# Designing a minibinder for CheX

How can a small protein cover exposed leucine and isoleucine side chains while satisfying the charges beside them? That problem is posed by a largely helical site on the chemotaxis protein CheX from Micrococcales.

Target sequence: MTNASPIEAEYLDSIVSTVWESLFGEPTVATPASPAPPDSVRAQVDIRGSWSGSVVVSCTRDVASGLTRDLLALPPDLPPAPDEVRDALGEIANIVAGNVKSLLPDHATLGLPEVHQDGSAEPSGPDTVAATYLATAGNLRVAVTTLEDPR

Starting binder, 90 residues: SRRERVRELLERVLDIVERDPDDIDEIIDILEALIEATPNPMARRLFRRAREKLREADGDEDLAREGFQLIYKAAFFFRHYYERLYDEER

A model of the two together, with the target as the first chain:
Amino acid sequence: MTNASPIEAEYLDSIVSTVWESLFGEPTVATPASPAPPDSVRAQVDIRGSWSGSVVVSCTRDVASGLTRDLLALPPDLPPAPDEVRDALGEIANIVAGNVKSLLPDHATLGLPEVHQDGSAEPSGPDTVAATYLATAGNLRVAVTTLEDPR
Amino acid sequence: SRRERVRELLERVLDIVERDPDDIDEIIDILEALIEATPNPMARRLFRRAREKLREADGDEDLAREGFQLIYKAAFFFRHYYERLYDEER
Repeated sequence: MTNASPIEAEYLDSIVSTVWESLFGEPTVATPASPAPPDSVRAQVDIRGSWSGSVVVSCTRDVASGLTRDLLALPPDLPPAPDEVRDALGEIANIVAGNVKSLLPDHATLGLPEVHQDGSAEPSGPDTVAATYLATAGNLRVAVTTLEDPR
Repeated sequence: SRRERVRELLERVLDIVERDPDDIDEIIDILEALIEATPNPMARRLFRRAREKLREADGDEDLAREGFQLIYKAAFFFRHYYERLYDEER
């Protein structure tokens, strides 16, 4: 039994485009994935079921702040609070992961989002599907990584 | 249940926004109940922001429309949370 990725890049692009249109009213442009820079903020949601893996959304702190300000309609001179940024990025990861889950043939469960600002590496494996999405706020990396080995 | 109460309040407020958007006081009353009842943090923050916009509007249709847009965004987060992710009580 293989635990291969449930999606191809075209499906990931469609998911992210749909999510961006819903949240921000804008399209995205997909580009080949770029490595996350040091000190990136990342939000991770794990999926467990007949397929197990992780969905990770990552961007710089400045991009995360801009997305949060836009989502909450904050005044331009009011920086978002750190917990607002964490909640916003985590919820974006939730929504992407929910769309990935909906493509699975069998029931799966999602973990709660975890947001990391310590520069730790995201999960990786041979069945990672990832891209970098260009949006008004800046670049966003989205990756779907299959958990390779239950041991 | 909390989920059913939030769903009912959300359906009520969206119905009023669609059919009788001038009833700002009733929309604000429902938003206050939503802020108290909603467990999703982004939806709760958006309901608070919507309430602030509607309180500020004072007849300004553009500000009221901004408030309604925030309610629609909160509904998106709530439905995703309860319709796709809400298995943890299980």

All structures and binding effects here are computed rather than measured. Each design mutates the parent, the best binder so far, and is compared with it. Residues belong to the binder unless assigned to the target.

## Design 1: K73->P + D87->N

Problem: Would this variant be predicted to lose grip on the target?

Solution: Yes, its predicted grip loosens sharply, with no reliable pose. K73, in helix 4, only grazes target L23, D70 and L71, and loop residue D87 has no lasting contact. Lost contacts explain little, but proline may distort the helix.

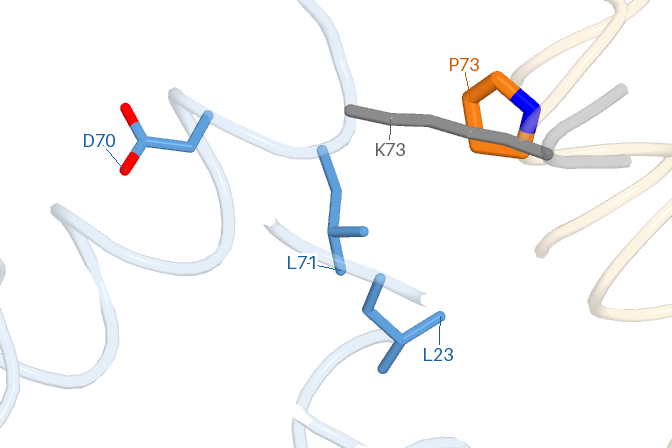
K73->P near target L23, D70 and L71, with the old side chain gray, the new orange and target residues blue. In every panel, a dashed line is a polar contact in that particular model; the text counts only contacts that most of the models share.

## Design 2: M42->R + R49->D

Problem: Do these mutations sacrifice predicted binding strength?

Solution: Yes, heavily, and the placement becomes uncertain. In the parent's helix 3, M42 nestles against target L71, L72, D87, A88 and E91, while R49 hydrogen-bonds to the backbone of target L72 and A73. Arginine probably suits the greasy pocket poorly, and aspartate cannot donate those bonds.

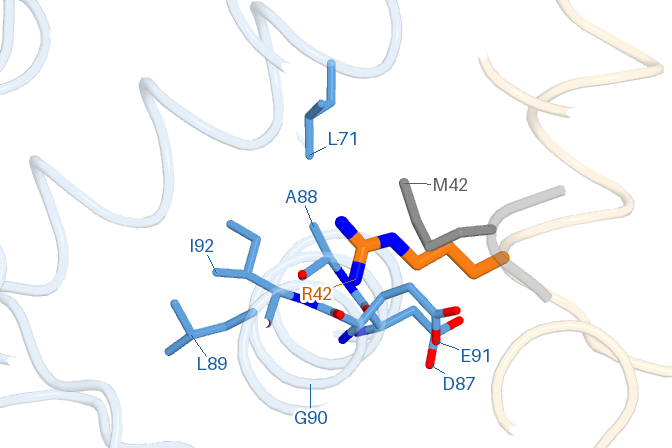
M42->R, laid onto the parent's pose, near target L71, D87, A88 and E91.

## Design 3: M42->A + F76->R

Problem: Is this a worse binder than the parent in the model?

Solution: Yes, much worse, without a dependable pose. Alanine would leave the M42 pocket underfilled, while arginine puts charge where F76, in helix 4, covers target S22, L23 and I95. Either could be responsible.

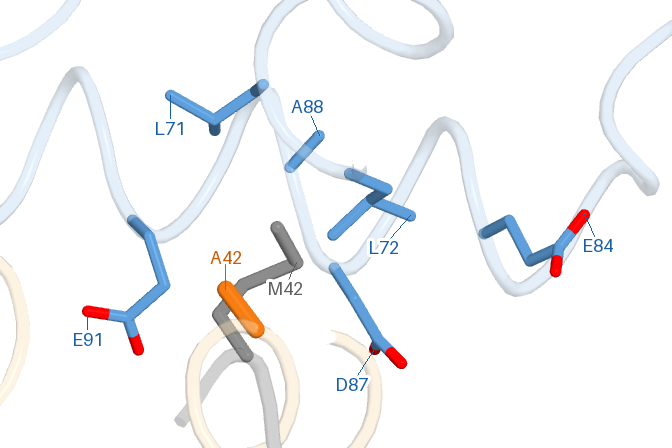
M42->A near target L71, L72, A88 and E91.

## Design 4: N40->Q + L70->N

Problem: Would the modelled grip weaken with this pair?

Solution: Yes, it weakens. Loop residue 40 keeps its hydrogen bond to target E91, but helix 4 residue 70 goes from resting on target A73 to brushing it. Lost nonpolar packing is a plausible cause.

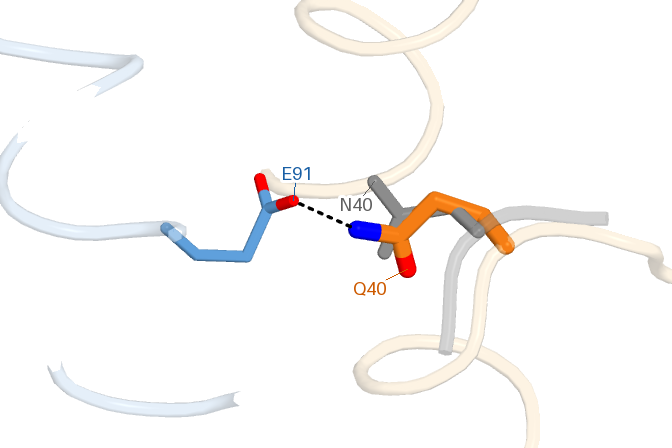
N40->Q beside target E91.

## Design 5: R49->H + F76->E

Problem: Does this pair cost predicted strength?

Solution: Yes, strength falls. H49 lies against target L72 but lacks arginine's backbone bonds and contact with target L74. E76 hydrogen-bonds to target S22 but abandons target L23 and I95, probably a poor trade.

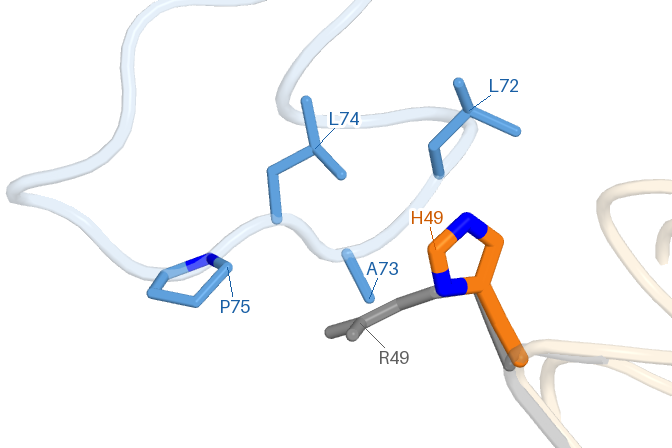
R49->H near target L72, A73, L74 and P75.

## Design 6: L46->R + L70->F

Problem: Is this variant expected to bind worse than the parent?

Solution: Yes, far worse, and no convincing complex emerges. L46, in helix 3, sits on target L72, and L70 on target A73. Added charge or bulk may disrupt these neighboring nonpolar contacts.

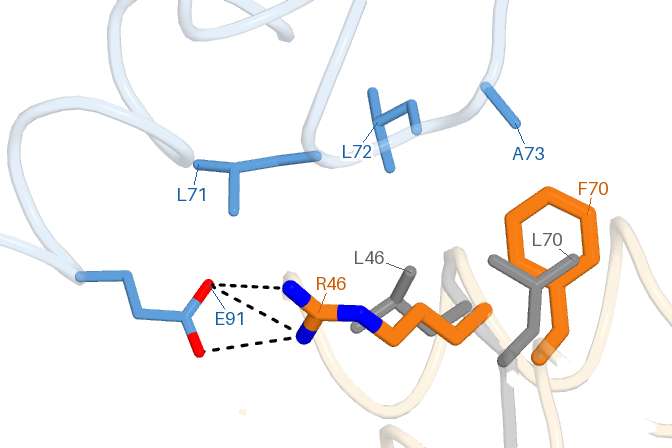
L46->R + L70->F near target L71, L72, A73 and E91.

## Design 7: F76->M + R84->H

Problem: Would this variant lose grip in the model?

Solution: No, its predicted grip tightens, and it becomes the parent. In helix 4, R84 merely skims target G98, N99, K101 and S102. H84 settles onto target G98, hydrogen-bonds to that glycine's backbone, and bonds through its own backbone to target K101. M76 retains target S22 and L23 but loses target I95. Histidine's closer fit seems the likelier benefit, though neither mutation is tested alone.

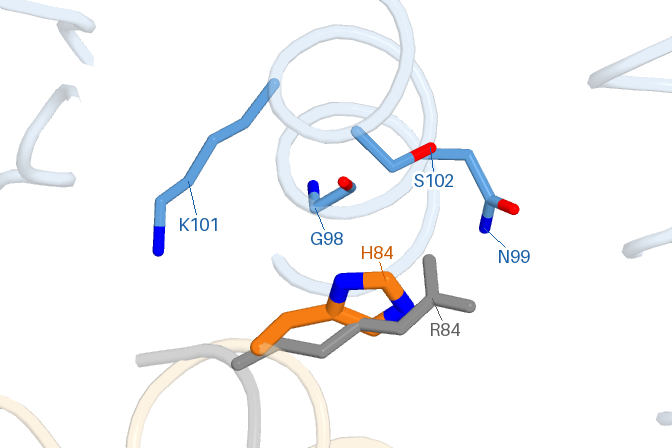
R84->H near target G98, N99, K101 and S102.

## Design 8: K73->R + F77->P

Problem: Is predicted strength sacrificed here?

Solution: No, it is roughly preserved, and the parent stays. R73 keeps lysine's packing on target L71 and adds backbone bonds to target L23, D70 and L71. In helix 4, F77 touches target L23, L71, E91 and I95, whereas proline reaches only the last. The pose shifts, and gains may offset losses.

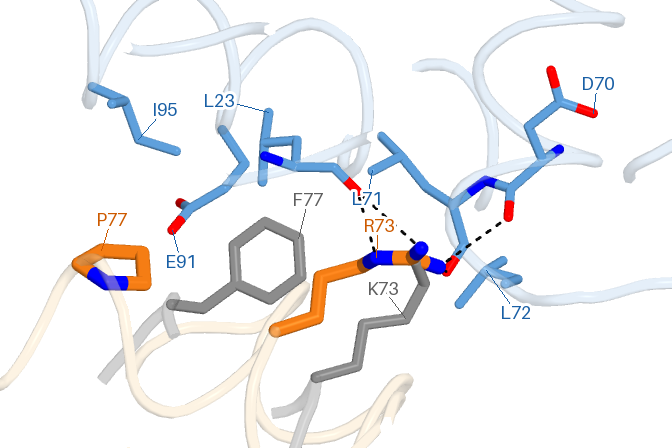
K73->R + F77->P near target L23, D70, L71, E91 and I95.

## Design 9: R45->F + L46->S

Problem: Does the model make this a worse binder than the parent?

Solution: Yes, much worse, with no trustworthy placement. R45, in helix 3, forms salt bridges with target D83, E84 and D87, which phenylalanine cannot make. Serine would also offer target L72 less cover than leucine does.

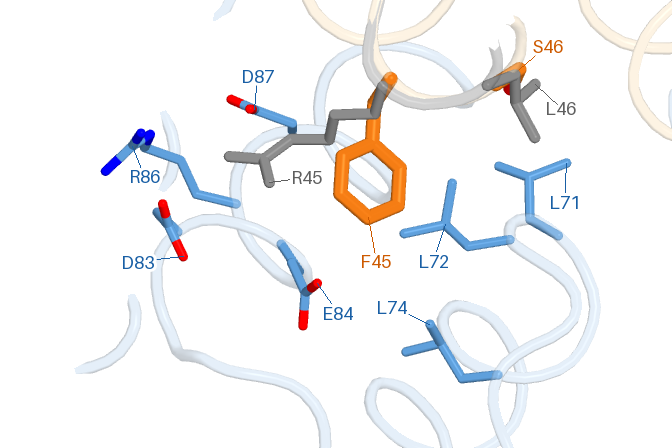
R45->F + L46->S near target L72, D83, E84 and D87.

## Design 10: Y81->F + L85->Y

Problem: Would these helix 4 mutations loosen the predicted grip?

Solution: Yes, it loosens. Residue 81 remains marginal, grazing target E91 instead of target N94. Residue 85 leaves target L110 for target G98, which H84 stops packing against. Tyrosine may be crowding its neighbor out.

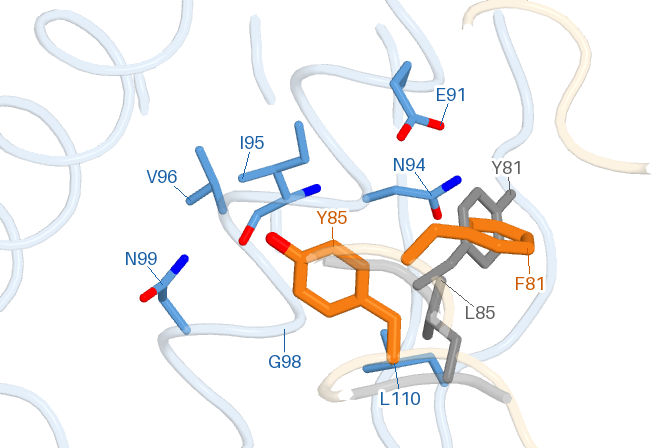
Y81->F + L85->Y near target E91, N94, G98 and L110.

## Design 11: R45->K + E88->R

Problem: Do these mutations give up computed strength?

Solution: Yes, a great deal. K45 still touches target L72 and E84 but makes none of arginine's salt bridges, so charge alone seems insufficient. Loop residue 88 exchanges a salt bridge with target K101 and a hydrogen bond to target H107 for packing on target L112. Both losses may matter.

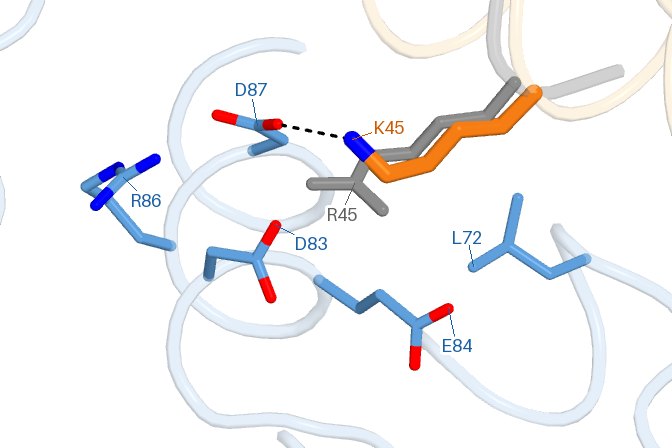
R45->K near target L72, D83, E84, R86 and D87.

## Design 12: M42->I + F77->I

Problem: Is this binder predicted to be worse than the parent?

Solution: Yes, by a wide margin. I42 touches the same residues as methionine, but I77 scarcely reaches the target, and R45 loses its salt bridge with target E84. The contacts do not fully explain so large a drop.

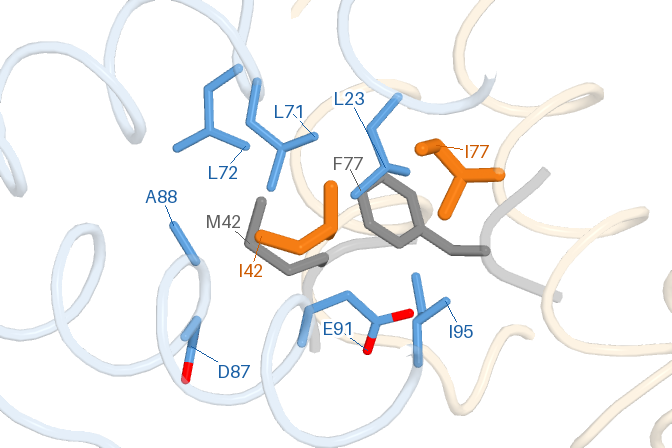
M42->I + F77->I near target L23, L71, L72, E91 and I95.

## Design 13: K73->I + F77->E

Problem: Would this variant's modelled grip slip?

Solution: Yes, badly, leaving no credible pose. Isoleucine replaces the lysine lying on target L71. Glutamate would put negative charge among target L23, L71 and I95 and beside target E91, likely an unfavorable setting.

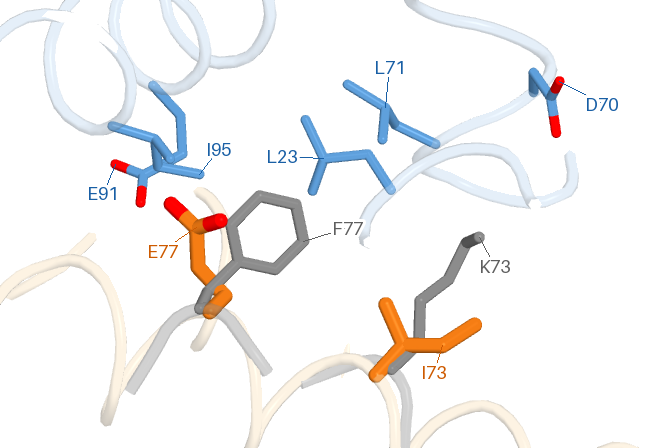
K73->I + F77->E, laid onto the parent's pose, near target L23, L71, E91 and I95.

## Design 14: M42->L + L46->Y

Problem: Does this pair sacrifice expected strength?

Solution: Yes, severely, and the pose is unresolved. Both original residues press on target L72. A branched leucine and a bulky tyrosine may not fit there together.

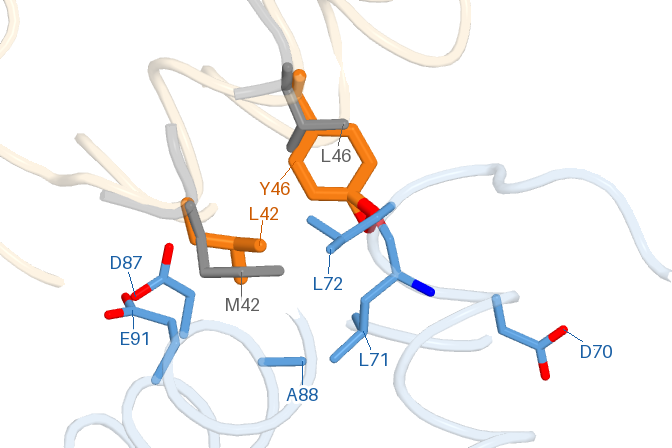
M42->L + L46->Y near target L71, L72, A88 and E91.

## Design 15: R49->N + F77->I

Problem: Is modelled binding worse than the parent's?

Solution: Yes, it is worse. N49 keeps the backbone bond to target L72 but loses target A73 and L74. I77 touches target L23 and E91 but misses target L71 and I95. Shorter reach at either position could contribute.

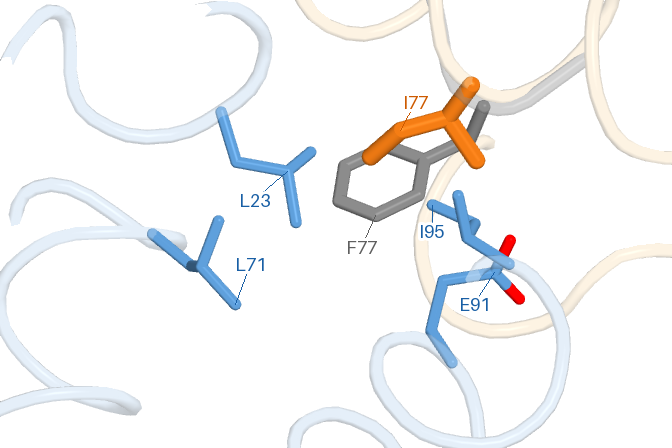
F77->I near target L23, L71, E91 and I95.

## Design 16: M42->L + F77->I

Problem: Would this combination lose predicted grip?

Solution: Yes, it loosens. L42 keeps methionine's contacts except target D87, I77 touches only target E91, and R45 loses its bridge to target E84. Design 12 differs only at 42 and falls further, so leucine appears better tolerated there than isoleucine, which branches nearer the backbone.

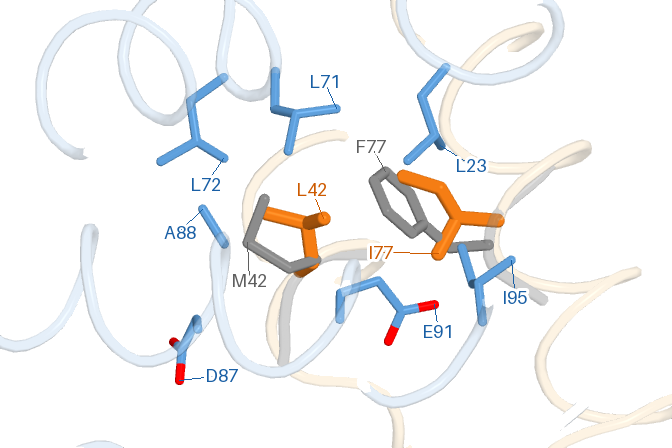
M42->L + F77->I near target L71, L72, D87 and E91.

## Design 17: F77->I + Y81->H

Problem: Do these mutations trade away predicted strength?

Solution: No, it improves, and this becomes the parent. I77 keeps only target E91, but H81 packs against target E91 and N94, where tyrosine only brushed the latter. K73 gains a backbone bond to target L71, although R45 loses its bridge to target E84. Earlier I77 designs all decline, which suggests that H81, or the pairing, supplies the gain.

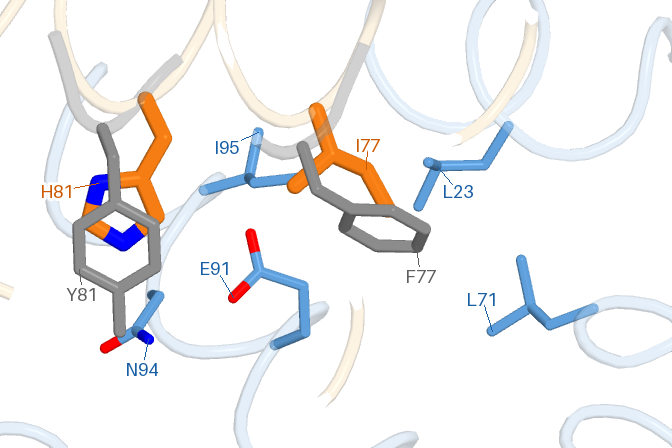
F77->I + Y81->H near target L23, L71, E91, N94 and I95.

## Design 18: M76->W + L85->I

Problem: Is this a worse binder than the parent, as modelled?

Solution: No, it is predicted to bind better, and both mutations stay. M76 in this parent touches only target S22, while tryptophan's broad ring also covers target L23 and I95. I85 keeps target L110 and adds target N94. Both may help by extending the packing.

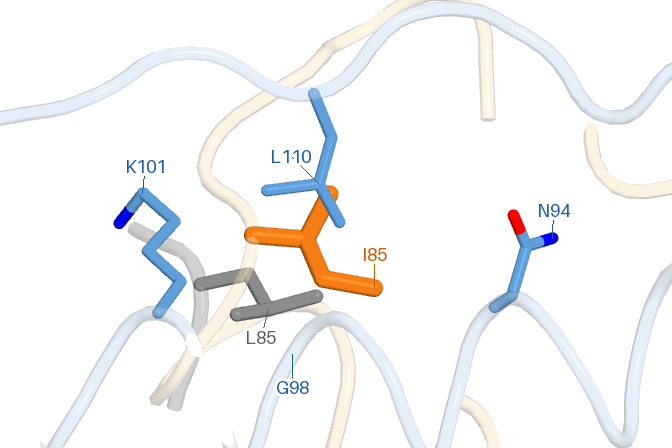
L85->I near target N94, G98, K101 and L110.

## What CheX wants from a binder

Design 18 is the best overall, with a confidently modelled interface and far better predicted binding than the start. It carries F76->W + F77->I + Y81->H + R84->H + L85->I, all in helix 4.

Final sequence: SRRERVRELLERVLDIVERDPDDIDEIIDILEALIEATPNPMARRLFRRAREKLREADGDEDLAREGFQLIYKAAWIFRHHYEHIYDEER

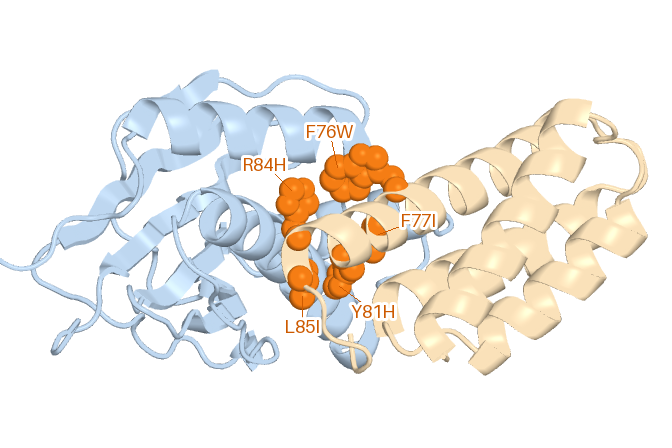
The final complex, with the target pale blue, the binder pale orange and side chains that differ from the start as orange spheres.

Because mutations come in pairs, most single-residue preferences are inferences. Around target L71, L72 and A73, the predictions favor flexible M42 with leucines at 46 and 70. Beside them, they favor long arginines: R45 for the acidic patch around target D87, and R49 for the backbone of target L72 and A73.

Along helix 4, they favor lysine or arginine at 73 and a broad nonpolar ring at 76, over target L23 and I95. Histidines at 81 and 84 suit target E91, N94 and G98, with a branched aliphatic residue at 85 against target L110. Isoleucine at 77 is favored only alongside H81.

The predictions discourage replacing M42, shortening R45 or R49, adding bulk at 46, or putting charge at 46, 76 or 77.